Target, a PAS domain-containing protein from Rhodospirillales (possibly one domain of it): MIEQSTMATLASFSLPESAAPKIKALHDYWQSIHPAAGVLPGRRHFDPIDIPELLPSIWMIDVQRAPRRFRFRLVGTEIVKFTGRDVTGRWLDEVYPDYEKTEAYSMHRDCAETGRPGYRKSGVLSNPRRGRVEAERLYLPLAEDGHTVNIVLVMTLYSGEPSPRRL

Starting binder, an 87-residue minibinder: MESREERRERLYNQVEKFFEYTKKFDDDNGEEMREVAREMMRSVKEGDYESFYKSLKRLRDLVVEENDDDLFSLFVMVVIHPWRLLQ

Structure prediction before any mutation:
Amino acid sequence: MIEQSTMATLASFSLPESAAPKIKALHDYWQSIHPAAGVLPGRRHFDPIDIPELLPSIWMIDVQRAPRRFRFRLVGTEIVKFTGRDVTGRWLDEVYPDYEKTEAYSMHRDCAETGRPGYRKSGVLSNPRRGRVEAERLYLPLAEDGHTVNIVLVMTLYSGEPSPRRL
Amino acid sequence: MESREERRERLYNQVEKFFEYTKKFDDDNGEEMREVAREMMRSVKEGDYESFYKSLKRLRDLVVEENDDDLFSLFVMVVIHPWRLLQ
Repeated sequence: MIEQSTMATLASFSLPESAAPKIKALHDYWQSIHPAAGVLPGRRHFDPIDIPELLPSIWMIDVQRAPRRFRFRLVGTEIVKFTGRDVTGRWLDEVYPDYEKTEAYSMHRDCAETGRPGYRKSGVLSNPRRGRVEAERLYLPLAEDGHTVNIVLVMTLYSGEPSPRRL
Repeated sequence: MESREERRERLYNQVEKFFEYTKKFDDDNGEEMREVAREMMRSVKEGDYESFYKSLKRLRDLVVEENDDDLFSLFVMVVIHPWRLLQ
């Protein structure tokens, strides 16, 4: 208990050294736009002019709190290209069956509730002919009032080889 | 592959699309957004990308001031994205 509390107090979020350059760049950018120590950036501090090369891989997820729901605010063009559709404006629970049982929900919820970044690498199966594709994701809290997260900023990078088509 | 001239034409058309969308904002900020968008379209036509960039920063500030979620999304997808592709 004291040991866990001490680790939580000393622990800070850090990306693995193996994180992709764009993931590191977004994390660095998010750090740079904090208005003050202990105060989260909001959407007004997020300037798309500063990071145009990162935008194709970014999602913004609006957080509604009563009841808790998540909604796509912005879906980057590389994400639309990978998924085959633009879900901007849709509620996540309407797009994904059983969303509350998914890893994505847990990451969105934890980011919104704790105000702390998240990072995950996981397998993504796009369809039988594309094979297994990895998704590397960074989850970053935005809070317009500096404290209550109202947007989860997410970067997703897809990597891996499509399954070869047998001749 | 899209030529640089085709990318310029797309940027012009997308800024025009943004301009049309701003017509739903009937306040002084909305009027200034329209004025800036017109200047940006002219700058694209003239190939004056220094002026375009200054106007882009001004438009960003007006979008932030309006504080409208759909306007923000449109600004990113319709203005910033085509501008990035021209770079």

The site has a nonpolar stretch, including target Phe46, Pro48, Ile49, Pro52, Leu55 and Leu74, bordered by the charged Arg43, Asp47 and Arg73. The binder meets it with its third and fourth helices and the loop between them. All structures and outcomes here are computational, coming from prediction rather than an assay. Each candidate is built on the current lead, initially the starting binder, and compared with it.

D28E + D69G in the binder is predicted to strengthen binding. Binder Asp69, on helix 4, forms salt bridges with target Arg43 and Arg73 but also lies near the like-charged target Asp62. Glycine only grazes the two arginines, and binder Phe72 gains contact with target Pro48. Relief of repulsion or crowding may outweigh the lost bridges, although the helix 2 replacement at 28, off the interface, is not tested separately. This candidate becomes the current lead.

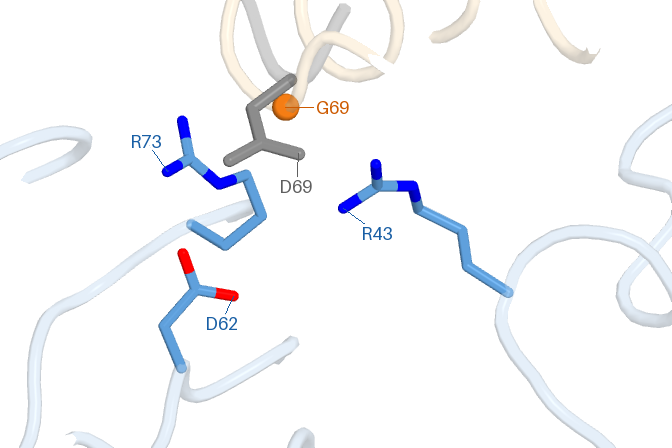
D69G beside target Arg43, Asp62 and Arg73, with the old side chain gray, the new one orange and target residues blue. These views use one predicted model apiece and draw its polar contacts as dashes; some don't hold up in repeat predictions, and the text doesn't count them.

The model estimates that K57L + G69T + S73N greatly diminishes binding. No reliable bound arrangement emerges. In the lead, binder Lys57 only brushes target Ile49, while binder Ser73 hydrogen-bonds to the backbone of target Arg73. Threonine and asparagine both add bulk near that arginine, so crowding is a plausible cause. The lead stands.

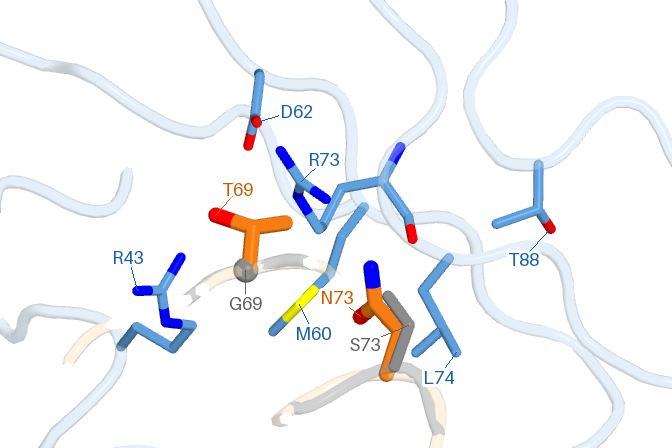
S73N and G69T laid onto the lead's pose, near target Arg43, Asp62, Arg73 and Leu74.

Introducing D68Y + D70E + F75L sharply decreases predicted affinity. The model cannot place this binder with confidence. The lead's loop residue Asp68 hardly reaches target Arg43, but its Asp70 pairs with target Arg73 and its Phe75 rests on target Pro48. A longer acid could misalign the salt bridge, and leucine lacks the flat ring that suits a proline surface. None of the three is kept.

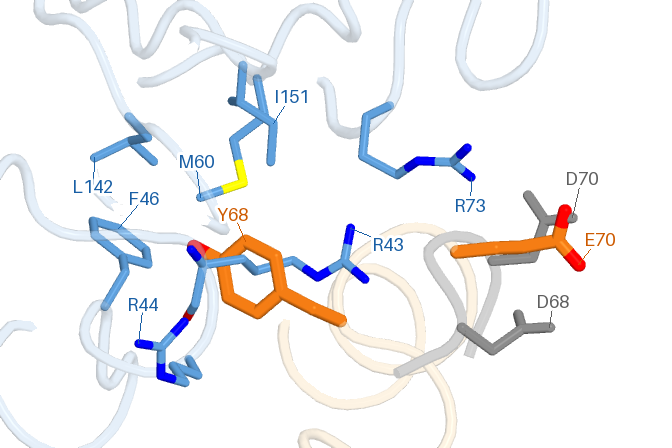
D70E and D68Y laid onto the lead's pose, near target Arg43, Arg44 and Arg73.

M1H + Y49F + E65I is expected to weaken binding greatly. These binder positions, at the N-terminus and on helix 3, have no lasting target contact before or after. Even so, the binder shifts: its Val64 leaves target Arg44, its Ile80 leaves target Pro48 and its His81 leaves target Thr77. Direct contacts do not explain the shift. The lead is unchanged.

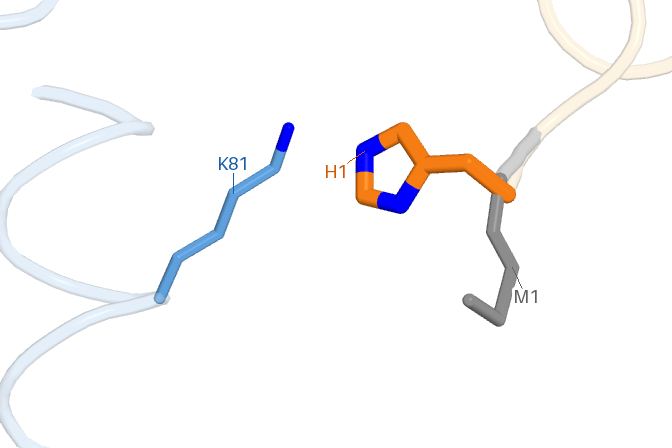
M1H with the old binder laid onto the new pose, alongside target Lys81.

By the model's estimate, L56S + R60M + I80L greatly diminishes binding. The complex has no dependable geometry. In the lead, helix 3 covers target Ile49 with Leu56 and Arg60, the latter also bridging to target Asp47, while binder Ile80 sits against target Pro48 and Leu55. Serine gives up nonpolar surface, methionine gives up the charge and leucine moves the branch point; any of these could contribute. The candidate is dropped.

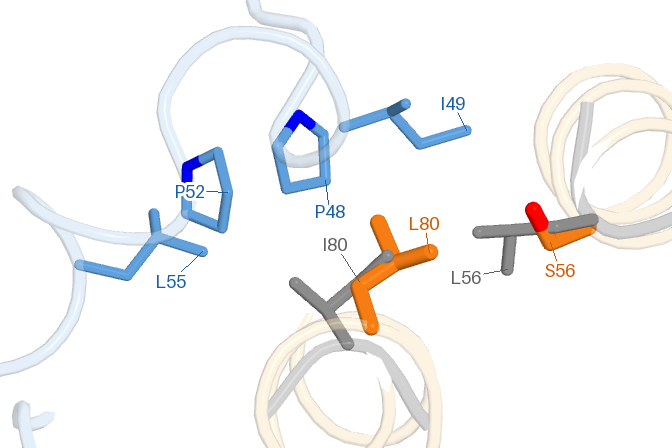
I80L and L56S laid onto the lead's pose, with target Pro48, Ile49, Pro52 and Leu55.

Introducing E9Q + V76I leaves predicted affinity about the same. Binder position 9, on helix 1, stays clear of the target. At binder position 76, isoleucine touches target Pro48 and Leu74 just as valine does, suggesting that this nonpolar spot has room for another carbon. Neither replacement is adopted from this candidate.

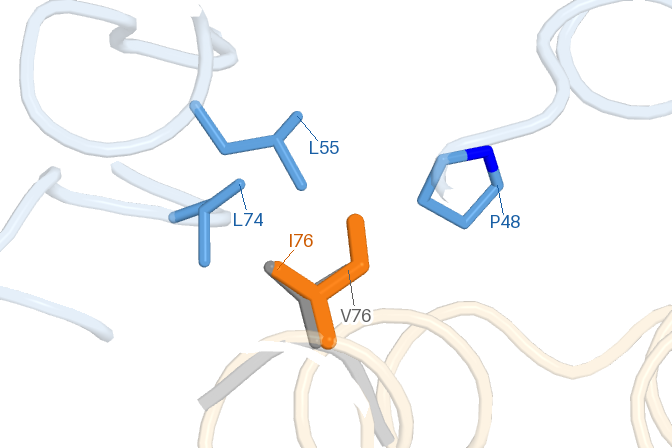
V76I among target Pro48, Leu55 and Leu74.

F72I + H81L is predicted to weaken binding severely. No clear docking is found. The lead's Phe72 spans target Arg43, Phe46, Pro48 and Met60, and its His81 lies against target Leu55, Pro56 and Thr77. Both replacements trade a flat ring for a branched aliphatic chain, which probably fits these surfaces less well. The lead stays.

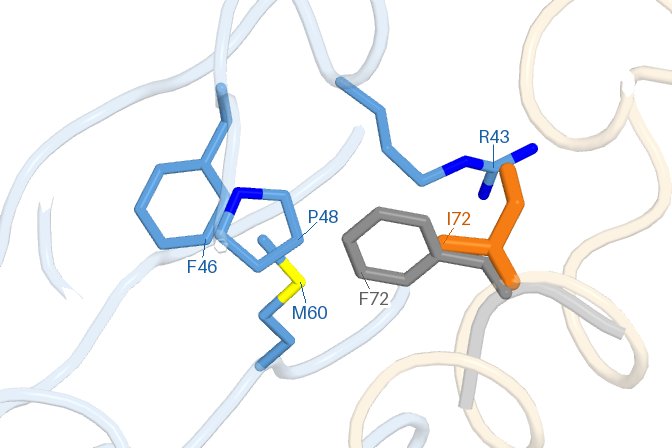
F72I laid onto the lead's pose, with target Arg43, Phe46, Pro48 and Met60.

The model estimates a large loss of binding for R60N + D68S. The binder's placement becomes uncertain. Asparagine at binder position 60 is too short and neutral to reproduce arginine's salt bridge with target Asp47, and offers less surface to target Ile49. That seems the likelier cause, since binder Asp68 is peripheral, though serine also removes a negative charge near target Arg43. Both are discarded.

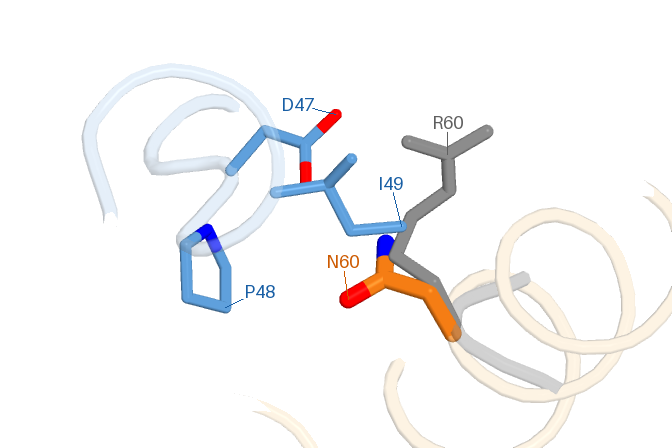
R60N laid onto the lead's pose, beside target Asp47, Pro48 and Ile49.

Introducing F72L + F75L + I80V greatly decreases predicted affinity. The model settles on no trustworthy complex. All three helix 4 residues touch target Pro48 in the lead, and each replacement is smaller while still nonpolar. Hydrophobic character alone appears insufficient; size and shape probably matter around this proline. The lead is retained.

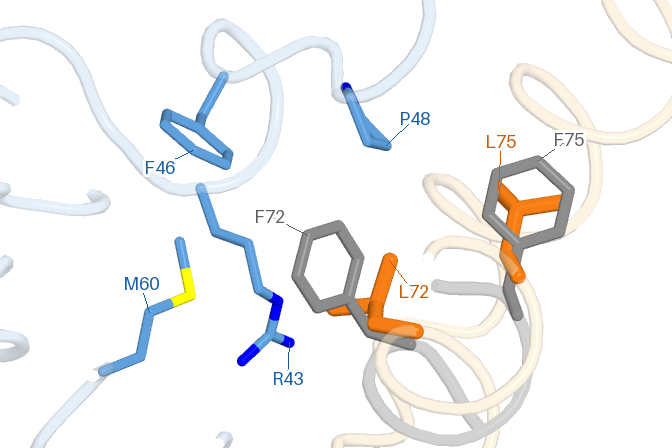
F72L and F75L laid onto the lead's pose, with target Arg43, Phe46, Pro48 and Met60.

L56E + R60L + F75M is expected to weaken binding substantially. No convincing bound structure results. Glutamate puts a charge where binder Leu56 covers target Ile49, leucine cannot take over binder Arg60's pairing with target Asp47, and methionine removes the ring over target Pro48. Each is a reasonable suspect, and none is carried forward.

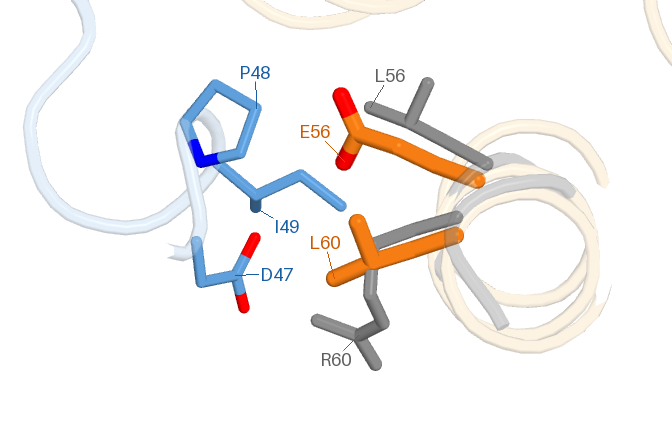
R60L and L56E laid onto the lead's pose, near target Asp47, Pro48 and Ile49.

The model estimates that S73A + R84A leaves binding essentially unchanged. Binder position 73 exchanges its hydrogen bond to the backbone of target Arg73 for nonpolar contact with target Leu74. At binder position 84, alanine still reaches target Pro52. Neither the hydroxyl nor the long charged chain looks essential, unless their effects cancel. The lead remains as it is.

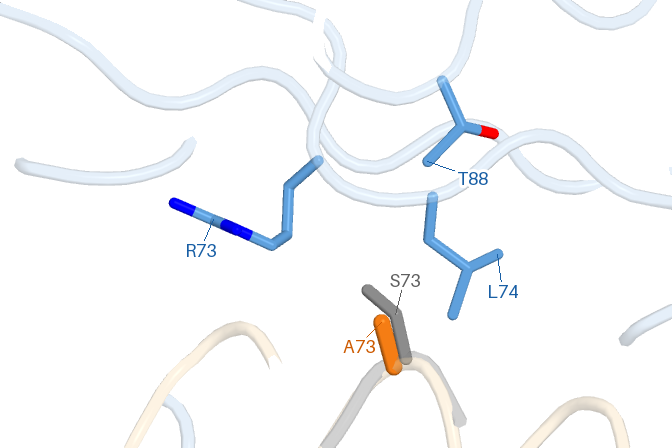
S73A next to target Arg73, Leu74 and Thr88.

Introducing T22A + S73A + V76I increases predicted affinity. Binder Ala73 nestles against target Arg73 and Leu74 in place of serine's hydrogen bond, binder Ile76 keeps valine's contacts with target Pro48 and Leu74, and binder Ile80 now also reaches target Pro52. Position 22, on binder helix 1, stays off the interface. S73A and V76I each appear earlier in a neutral pair, so the gain may reflect snugger joint packing, an indirect effect of T22A, or both. This candidate becomes the current lead.

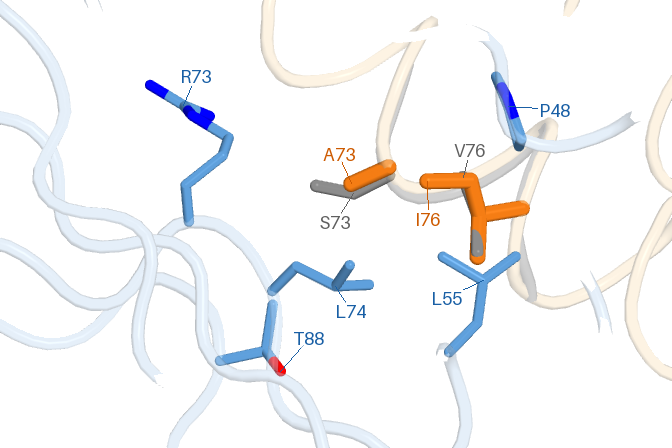
V76I and S73A with target Pro48, Leu55, Arg73 and Leu74.

G69N + A73L + R84Y is predicted to weaken binding greatly. Yet binder Asn69 hydrogen-bonds to target Arg43 and leans on target Arg73, binder Leu73 retains alanine's partners, and binder Tyr84 adds target Glu53 to the Pro52 contact. These contacts do not account for the loss, though extra bulk at 69 and 73 may strain the fit. The lead holds.

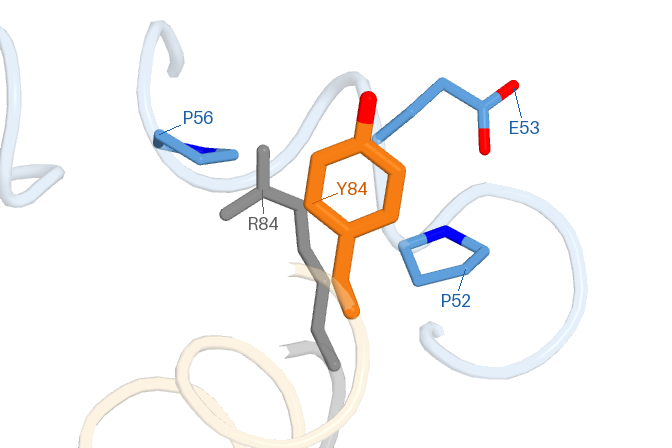
R84Y beside target Pro52, Glu53 and Pro56.

By the model's estimate, N67G + F72H sharply diminishes binding. The binder has no well-defined position on the target. The lead's Asn67 holds target Arg43 with side-chain and backbone hydrogen bonds; glycine removes that side chain and may loosen the loop. Histidine keeps a ring at binder position 72, but a smaller, more polar one, probably less suited to target Phe46 and Met60. Neither is kept.

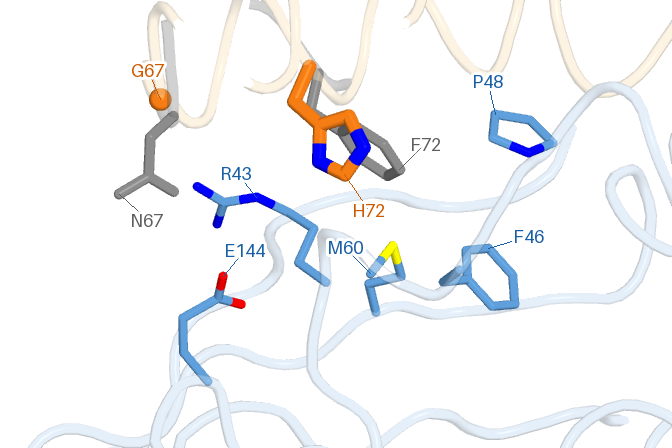
F72H and N67G laid onto the lead's pose, with target Arg43, Phe46, Pro48 and Met60.

Introducing R58T + N67D + W83H decreases predicted affinity. Binder Asp67 keeps the backbone hydrogen bond and forms a salt bridge with target Arg43, but sits near the like-charged target Glu144. Binder His83 loses tryptophan's contact with target Pro52, while position 58 on helix 3 touches the target in neither form. Packing also rearranges: binder Tyr53 and Ile80 leave target Ile49 as binder Phe75 reaches it. Repulsion and the lost tryptophan may outweigh the new bridge. The lead is unchanged.

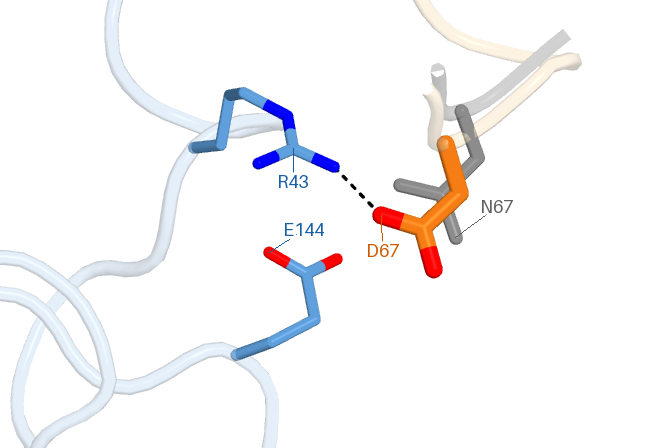
N67D with target Arg43 and Glu144.

A73K + R84K is expected to weaken binding greatly. Binder Lys73 still touches target Leu74 and reaches the backbone of target Val75 and the charge of target Asp86, while binder Lys84 loses target Pro52. The binder shifts, breaking its Asp70 bridge to target Arg73 and its contacts from Phe72 to target Arg43 and from Met77 to target Leu74. New packing on target Ile49 and Leu55 apparently does not compensate. Since alanine at 84 is tolerated in an earlier pair, the long lysine at 73 is the likelier cause. The lead stands.

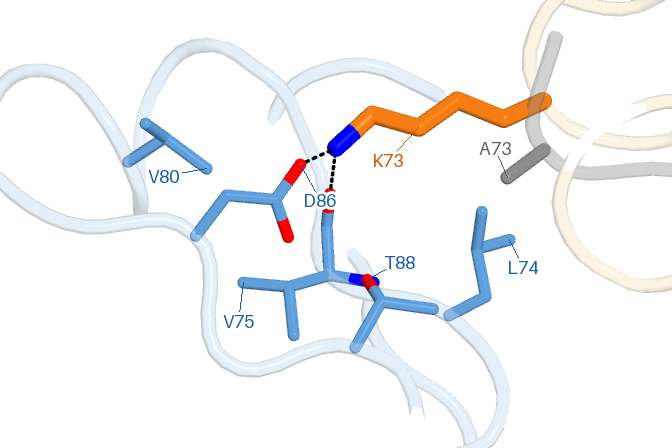
A73K with the old binder laid onto the new pose, near target Leu74, Val75 and Asp86.

The best design carries T22A + D28E + D69G + S73A + V76I. It is predicted to bind far better than the starting binder, with a confidently modelled interface.

Final binder: MESREERRERLYNQVEKFFEYAKKFDDENGEEMREVAREMMRSVKEGDYESFYKSLKRLRDLVVEENDGDLFALFIMVVIHPWRLLQ

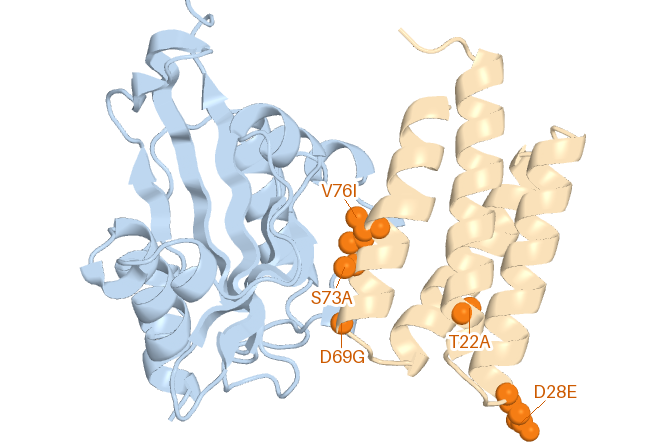
The whole final complex, target pale blue and binder pale orange, with side chains that differ from the start as orange spheres.

The predictions favor a closely fitted nonpolar face on binder helix 4: phenylalanines at 72 and 75 around target Pro48, isoleucine or valine at 76 and Met77 against target Leu74, Ile80 and His81 by target Leu55, and Trp83 on target Pro52. On helix 3, they favor keeping Tyr53 and Leu56 over target Ile49. Around this core, the preferred polar partners are binder Arg60 for target Asp47, a neutral Asn67 for target Arg43, and Asp70 for target Arg73. Small residues, glycine at 69 and alanine or serine at 73, suit the close approach to target Arg73.

The predictions disfavor bulk at those two positions, smaller or non-aromatic substitutes for the phenylalanines, loss of the charge at binder position 60, and acids near target Asp62 or Glu144, even when they offer a salt bridge. Replacements away from the interface cannot be assumed harmless. Because every candidate combines replacements, these preferences are inferred from groups rather than established one position at a time.